# Fitting a nanobody to the greasy and acidic faces of a carrier domain

Hydrophobic side chains are content to be buried, but carboxylates give up their water reluctantly and need polar partners in return. This site on a bacterial carrier domain-containing protein posed both problems at once: methionine, leucine and isoleucine lay exposed beside a glutamate and an aspartate, with loop backbone close by.

The target sequence: MDKAEIVSAVKEQVIVIAKQLGMDASGLNADDIIPATGLLDSAGLMQLIAWYEDFYEIPLSQEEINIDNLGTLDAMACFVLKRKGL

The starting binder, a 126-residue nanobody: EVQLVESGGGVVQPGGSLRLSCAASGFTISNYFMYWYRQAAGIERELIASIRSERSTNYVKSVKGRFTISRDNSENTMYLQMNSLRAEDTGLYYCAKVAIIIDYPLLDFRPEVGYWGQGTLVTVSS

A model of the two together, with the target as the first chain:
């Protein structure tokens, strides 16, 4: 897997979760700060993070859940690649 | 009103097993991160296990392989199955409702405990 594949997969999940909230995330850019977009609320972020841990099989410590690691599609893609040694 | 009620604690011999329950009311357990903490005398509460989804679980090294966190969404209840118990597992065990807190001015976020249960005591002694 590569960065572009991960960005695409995470974006699709954001689109699914945002749609449940009546929001359209199809225009989300890879460097957009996700909480700043208003596309997801706190519950939506929790759903995204839980899916991300499970889908990529990367358990997150309490301290790893932050904006620097998980705040953009790019950051989330880079973080999973780093955890897998790629 | 949010309530978390732990049960299932007791006295057990080393090597024994206990199953703790955390009955939640006032919210839907599957919408939140749910954690187990323990507190030995004179020590800060420590996170020992977390469940963020059915397949998204995490454990500290000292309990991994011995403890299993799970939840039953139809009963709105979280569990901690504790096997191969040791004297150092003695303590007060708390369940916690955890949410992501978004700091909008700083555009940061972190998980935080919003509510604690009262705790259930586990004593491992011969």
């Amino acid at each position: 897997m590569d960065k572009a594949e991960i960005v695409s997969a995470v974006k699709e999940q954001v689109i699914v979760i945002a749609k449940q909230l009546g929001m359209d995330a199809s225009g989300l850019n890879a460097d957009d700060i996700i909480p700043a977009t208003g596309l997801l609320d706190s519950a939506g972020l929790m759903q995204l993070i839980a899916w991300y841990e499970d889908f990529y099989e990367i358990p997150l410590s309490q301290e790893e859940i932050n904006i620097d690691n998980l705040g953009t599609l790019d950051a989330m893609a880079c973080f999973v690649l780093k955890r897998k040694g790629l | 009103e949010v309530q978390l009620v732990e049960s299932g604690g007791g006295v057990v011999q080393p090597g024994g097993s206990l199953r703790l329950s955390c009955a939640a009311s006032g919210f839907t357990i599957s919408n939140y991160f749910m954690y187990w903490y323990r507190q030995a005398a004179g020590i800060e509460r420590e996170l020992i296990a977390s469940i963020r989804s059915e397949r998204s679980t995490n454990y500290v090294k000292s309990v991994k392989g011995r403890f299993t966190i799970s939840r039953d969404n139809s009963e709105n209840t979280m569990y901690l199955q504790m096997n191969s118990l040791r004297a150092e597992d003695t303590g007060l065990y708390y369940c916690a409702k955890v949410a992501i807190i978004i700091d909008y001015p700083l555009l940061d976020f972190r998980p935080e405990v919003g509510y604690w249960g009262q705790g259930t005591l586990v004593t491992v002694s011969s």

Every structure here was predicted and every binding outcome inferred from those predictions, with nothing measured. Residues are numbered sequentially along each chain, not by an antibody scheme.

In the starting model, the binder's CDR1 rested on target M46, its CDR2 faced the acidic E53 and D54, and its long CDR3 covered a largely hydrophobic surface including P35, L45 and I67. A script chose the edits, and each candidate was built from and compared with the best design so far, called the template.

## CDR2 and the surrounding loops

The first candidate carried N58Q in CDR2, and versus the template it was probably the stronger binder. Asparagine had rested against target P59 and hydrogen-bonded to the L60 backbone. Glutamine kept both contacts and added a hydrogen bond to E53, plausibly thanks to its extra methylene. Nearby, binder L47 and R52 picked up contacts with target Q62, while P111 lost its backbone hydrogen bond there and R52 its packing against E53. N58Q was carried forward.

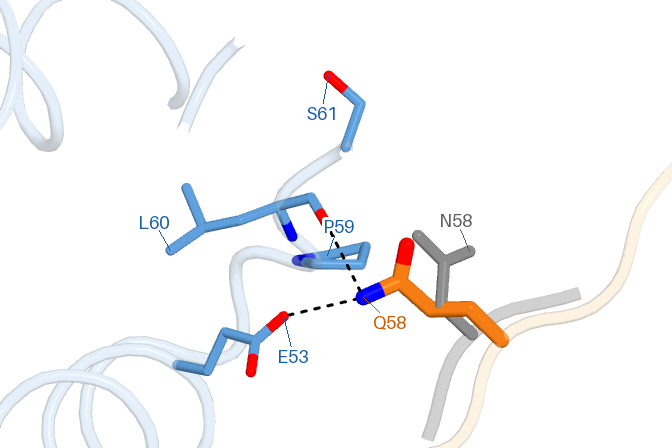
N58Q beside target E53, P59 and L60, with the old side chain gray, the new one orange and target residues blue. These views use one predicted model apiece and draw its polar contacts as dashes; the text counts only contacts that most of the models share.

Next came R55G in CDR2 with V98T, Y104S and F109Y in CDR3, and the predicted effect was strongly unfavorable. The complex could not be modelled reliably, leaving only the old contacts as clues. Binder R55 had formed a salt bridge with target D54, which glycine cannot do, and F109 had sat among mostly nonpolar residues that might not welcome a hydroxyl. V98 and Y104 had only grazed the target. No single edit could be blamed.

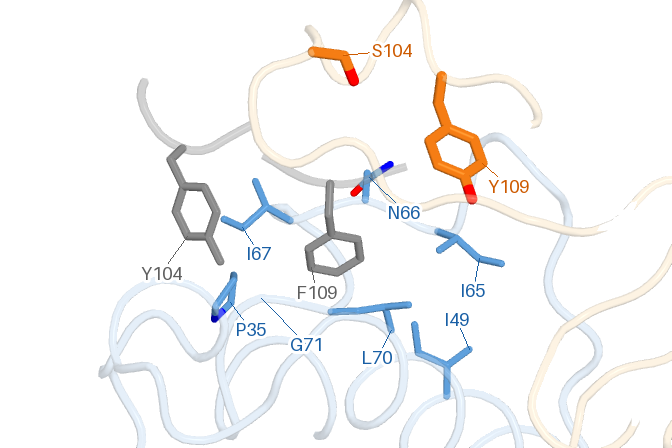
F109Y and Y104S laid onto the template's pose, near target P35, I65, I67 and L70.

With N31V and Y32F in CDR1, R52Y in CDR2 and I102Y in CDR3, predicted affinity fell sharply, and no dependable binding geometry emerged. Binder R52 had paired with target E53 and hydrogen-bonded to L60 and Q62, while I102 had leaned on P35 and L45. Losing the charge or crowding that patch could have contributed, as could the CDR1 edits beside target M46.

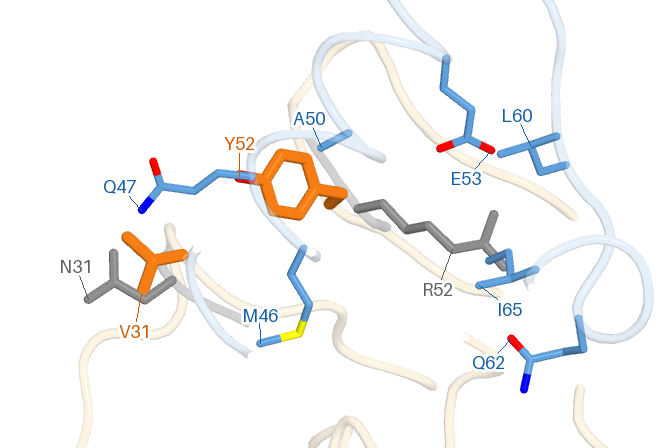
R52Y and N31V overlaid on the template's pose, with target M46, E53, L60 and Q62.

## Around target M46, A50 and Q62

For F33H in CDR1, computed affinity was greatly diminished, and the binder's placement became uncertain. The phenyl ring had lain against target M46 and I49. Histidine is also flat, but smaller and more polar, and probably made a poor cover for those greasy side chains.

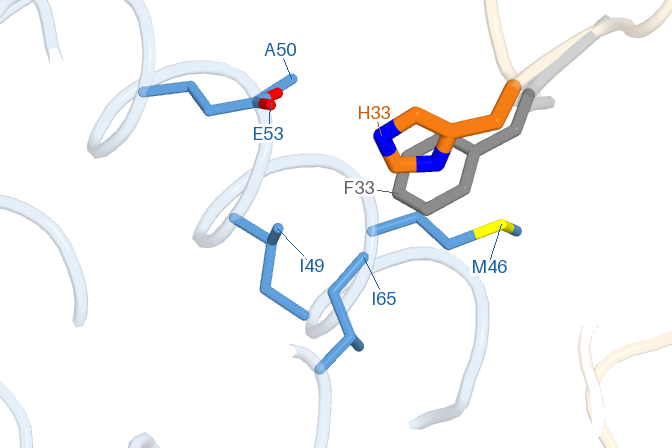
F33H on the template's pose, facing target M46 and I49.

The CDR2 edit S53R was predicted to hurt binding badly. Serine had just brushed target A50 and D54, and the arginine variant gave no trustworthy complex. A positive charge near aspartate looks attractive, but there may have been too little room for so long a side chain.

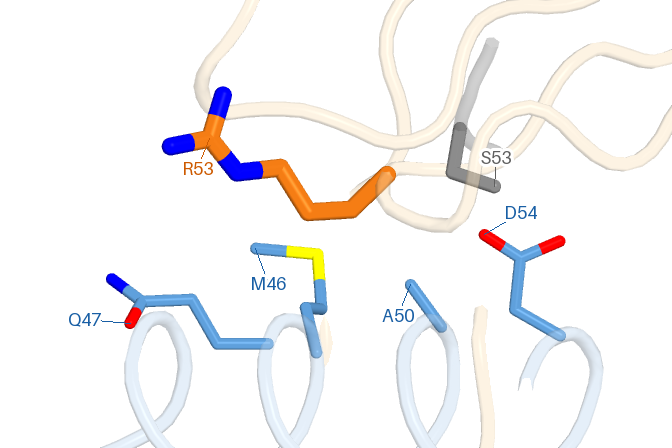
S53R superimposed on the template's pose, near target A50 and D54.

With F33W in CDR1, E54D and Q58N in CDR2, and L107G in CDR3, the modelled binder engaged the target far worse than the template did. Without a credible pose, the cause stayed open. Tryptophan might have crowded target M46 and I49, and Q58N reversed the edit that had reached E53. Binder E54 had lacked a steady contact, and L107 had made only glancing ones.

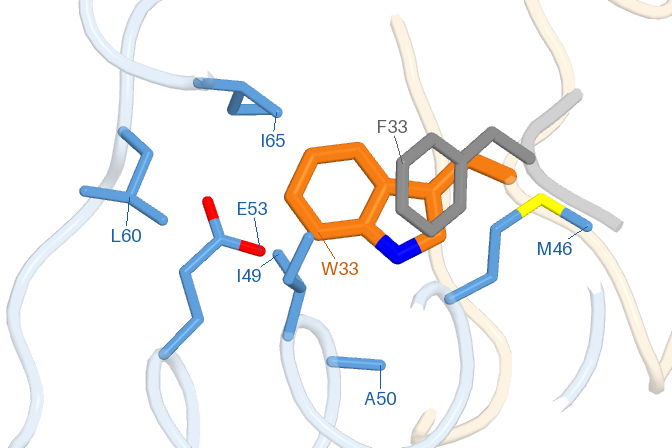
F33W placed on the template's pose, among target M46, I49, L60 and I65.

A candidate combining F33M in CDR1, R55G in CDR2, and A99T and I100V in CDR3 was probably a much weaker binder than the template. It too could not be placed with confidence. Binder F33, A99 and I100 had all pressed on target M46, so these edits reshaped its covering while also removing the salt bridge to D54. Their effects could not be separated.

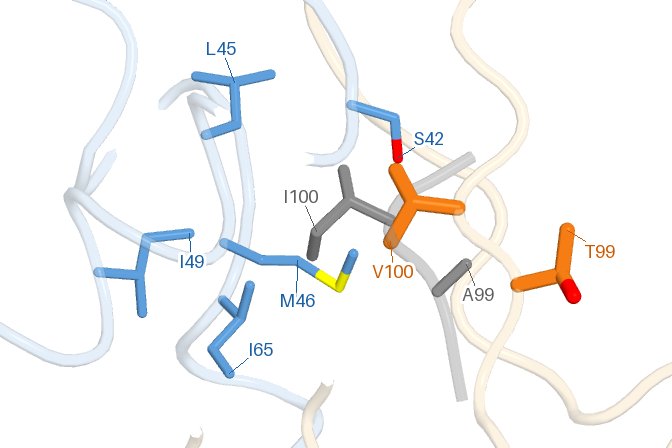
I100V and A99T laid onto the template's pose, beside target S42, M46 and I49.

Y35M in CDR1 was evaluated alone, and the computed call was very unfavorable, with no reliable structure for the complex. Tyrosine had both lain against target Q62 and hydrogen-bonded to it. Methionine offers neither the ring nor the hydroxyl, which likely suited that polar amide better.

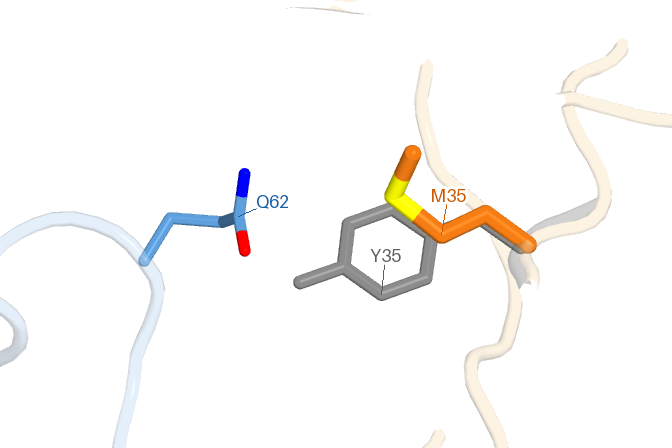
Y35M on the template's pose, next to target Q62.

With F33I, predicted affinity dropped steeply, and the pose was again unresolved. Isoleucine is hydrophobic, so greasiness alone was apparently insufficient against target M46 and I49. Together with the histidine result, this suggested a need for phenylalanine's particular flat, nonpolar shape, a reading consistent with the candidates containing tryptophan and methionine.

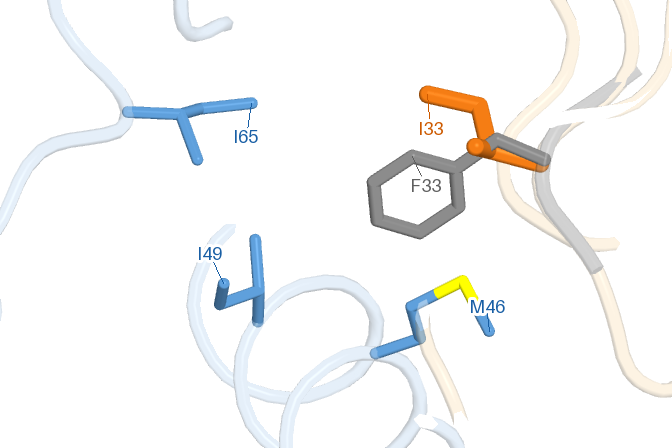
F33I overlaid on the template's pose, with target M46, I49 and I65.

## CDR3 and the hydrophobic surface

F109N in CDR3 left expected affinity far below the template's. Phenylalanine had nestled among target P35, I65, N66, I67 and L70. A small polar amide would presumably leave that surface poorly covered, although no convincing complex was available to show it.

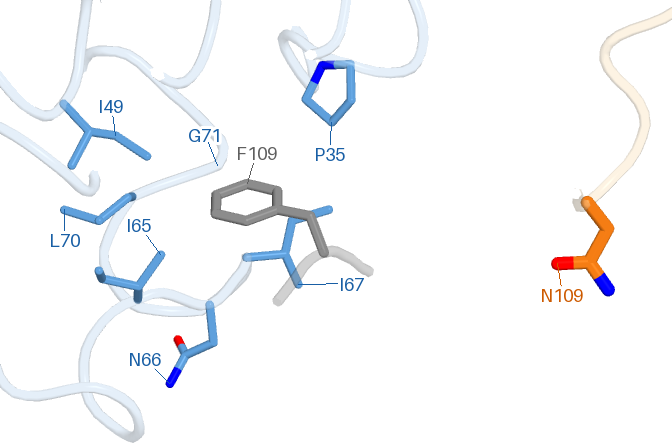
F109N set on the template's pose, amid target P35, I65, I67 and L70.

P111S, further along CDR3, was predicted to hurt binding. Proline had fitted against target Q62 and I65, whereas serine hardly reached either. Binder Y35, L47 and R52 also lost contacts with Q62, including the Y35 hydrogen bond, suggesting that the disturbance spread beyond the edited residue.

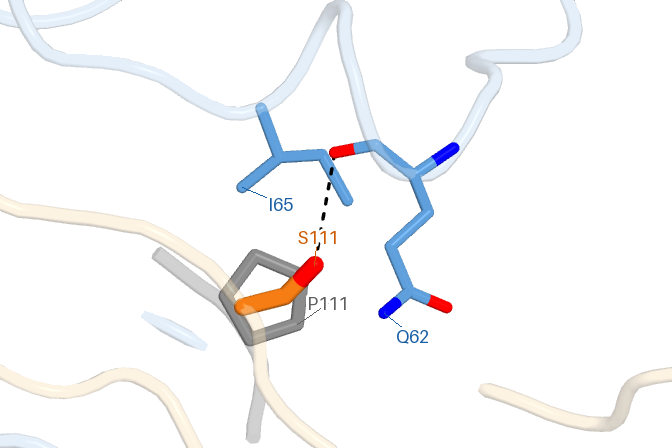
P111S beside target Q62 and I65.

With Y32F in CDR1, R55K in CDR2, and A99F and D108M in CDR3, the target was engaged less well in the model. Binder F32 kept target M46 and added A43, but K55 lost the D54 salt bridge and F99 only skimmed S42 and M46. M108 gave up the aspartate's packing and backbone hydrogen bond with target I67. Any of these losses could have mattered.

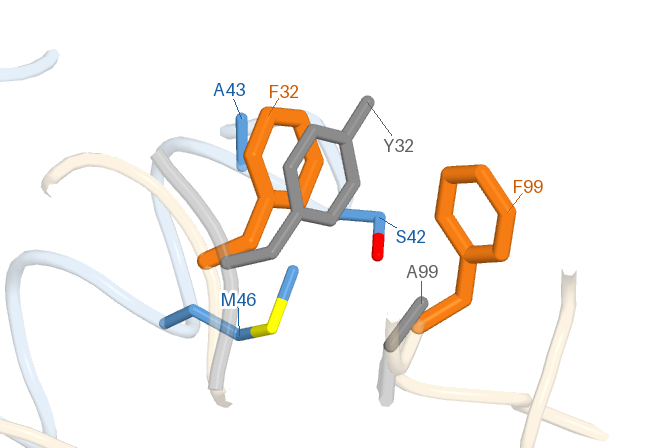
Y32F and A99F near target S42, A43 and M46.

Versus the template, the CDR3 variant L107Y was probably a far stronger binder. Leucine had made only light contact with target I33, A36 and I67, while tyrosine settled onto P35 and A36. Aromatic rings often stack well on proline, which may explain the gain. Binder F109 also reached target G71, although I102 let go of L45. L107Y joined N58Q in the template.

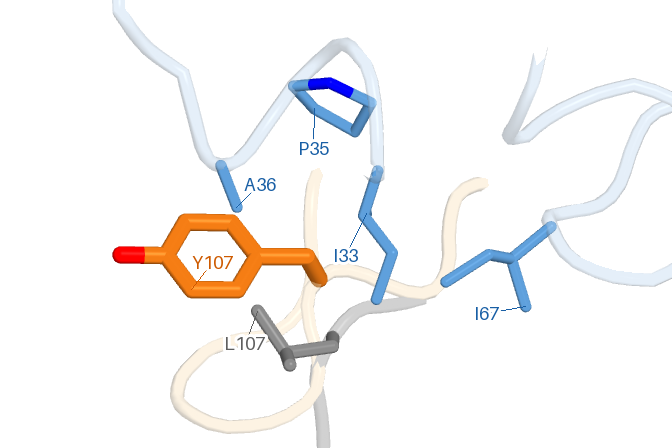
L107Y with target I33, P35, A36 and I67.

I100V in CDR3 was then assessed by itself, and the prediction was strongly unfavorable. The shorter valine kept the backbone hydrogen bond to target S42 but packed against S42 and L45 instead of M46. Binder Y107 shifted from target A36 to I67, and Y35 and Q58 lost their hydrogen bonds to Q62 and E53. The cost may have come from this wider rearrangement more than from valine's own fit.

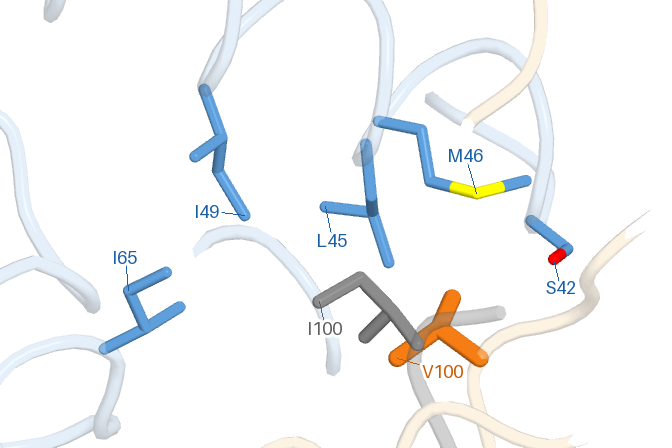
I100V among target S42, L45, M46 and I49.

With P105R in CDR3, computed affinity fell. Neither residue held a steady contact with the target, but binder Y107 came off target P35, even as I100 and I102 gained packing on I49 and L45. Proline restricts the backbone, so it may have helped hold the nearby tyrosine in position.

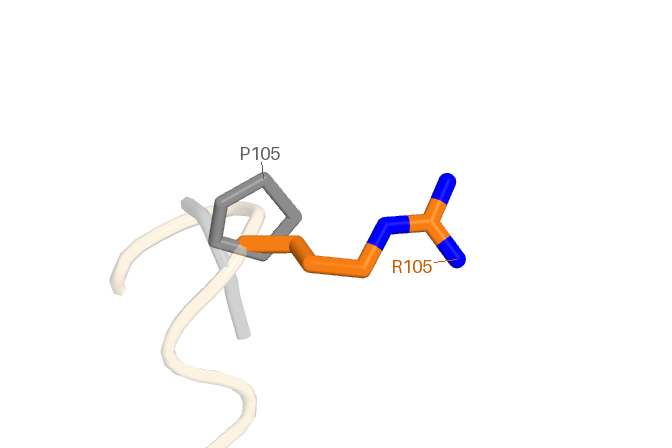
P105R, with no target residue close enough to draw.

For F109L, predicted affinity was diminished relative to the template. The ring had spanned target P35, L45, I65, N66, I67, L70 and G71, of which leucine retained just P35 and N66. Leucine seemed too small for the space, and added packing by binder R52, I100 and I102 did not compensate.

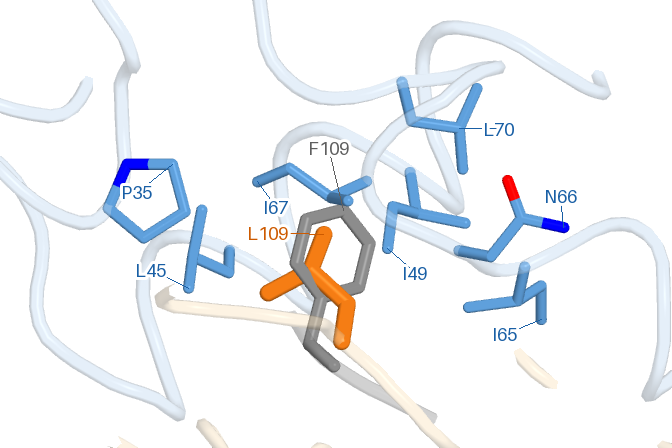
F109L surrounded by target P35, L45, I65, N66, I67 and L70.

## The rim and center of the interface

I29L in CDR1 was predicted to be about neutral for binding, and the template stayed unchanged. Neither isomer made lasting contact with the target, so there was little at the interface for the swap to alter.

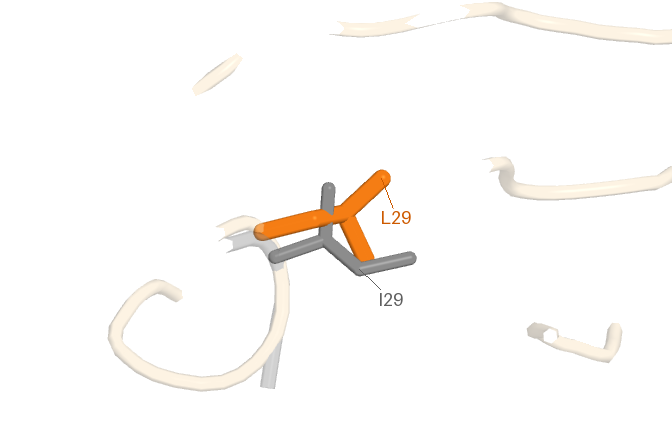
I29L, with no target residue near enough to be shown.

With R52K in CDR2, the modelled binder engaged the target about as well as the template. Lysine kept the salt bridge to target E53 and traded hydrogen bonds to L60 and Q62 for packing on A50 and E53, where binder S56 and Q58 also gained contact. Positive charge therefore seemed more important than arginine's exact shape. The template kept R52.

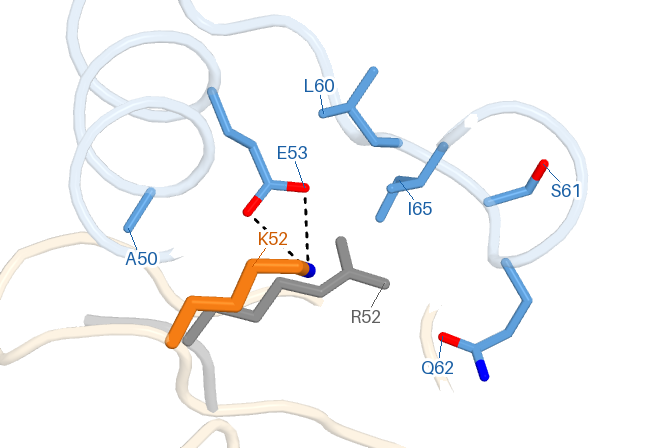
R52K near target A50, E53, L60 and Q62.

A candidate with I100V, L106T, P111A and G114L, all in CDR3, was probably a stronger binder than the template, and replaced it. This time V100 held on to target M46 and the S42 hydrogen bond while adding L45, and binder I102 gained packing on S42 and L45. A111 kept target I65 but lost Q62; unlike with serine there, binder Y35 retained its hydrogen bond to Q62. Binder position 106 still only brushed target I67, and 114 still had no steady contact. Since I100V alone had been strongly disfavored, its companions perhaps reseated the loop, but the contacts did not reveal which edit was responsible.

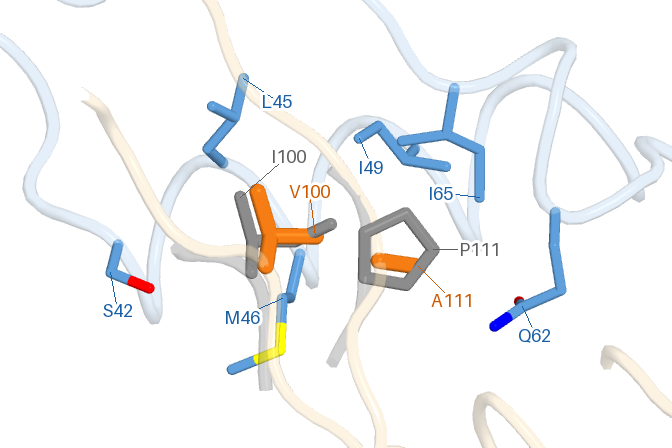
I100V and P111A with target S42, L45, M46, Q62 and I65.

## The whole interface

The best design carried N58Q, I100V, L106T, L107Y, P111A and G114L. It was predicted to bind far better than the starting nanobody, with a confidently modelled interface.

Its sequence: EVQLVESGGGVVQPGGSLRLSCAASGFTISNYFMYWYRQAAGIERELIASIRSERSTQYVKSVKGRFTISRDNSENTMYLQMNSLRAEDTGLYYCAKVAVIIDYPTYDFRAEVLYWGQGTLVTVSS

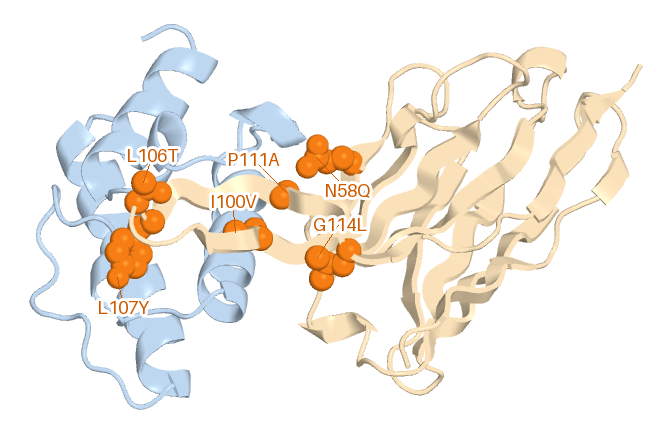
The final complex, with the target pale blue, the binder pale orange and side chains that differ from the start as orange spheres.

On the hydrophobic surface, the predictions favored aromatic rings: binder F33 on target M46, F109 among P35, I65, I67 and L70, and Y107 over P35 and A36. Smaller aliphatic residues at binder positions 99, 100 and 102 covered target L45 and M46, with the outcome at 100 depending on the rest of the loop.

On the polar side, they favored a positive residue at binder position 52 and glutamine at 58 for target E53, plus tyrosine at 35 for Q62. The best design also kept binder R55 paired with target D54, and D108 bonded to the I67 backbone, although neither binder residue was tested alone.

The predictions argued against smaller or more polar replacements for binder F33 and F109, and against methionine at 35, arginine at 53 or 105, and serine at 111. They also favored judging CDR3 as a whole, since an edit that was costly alone belonged to the best combination.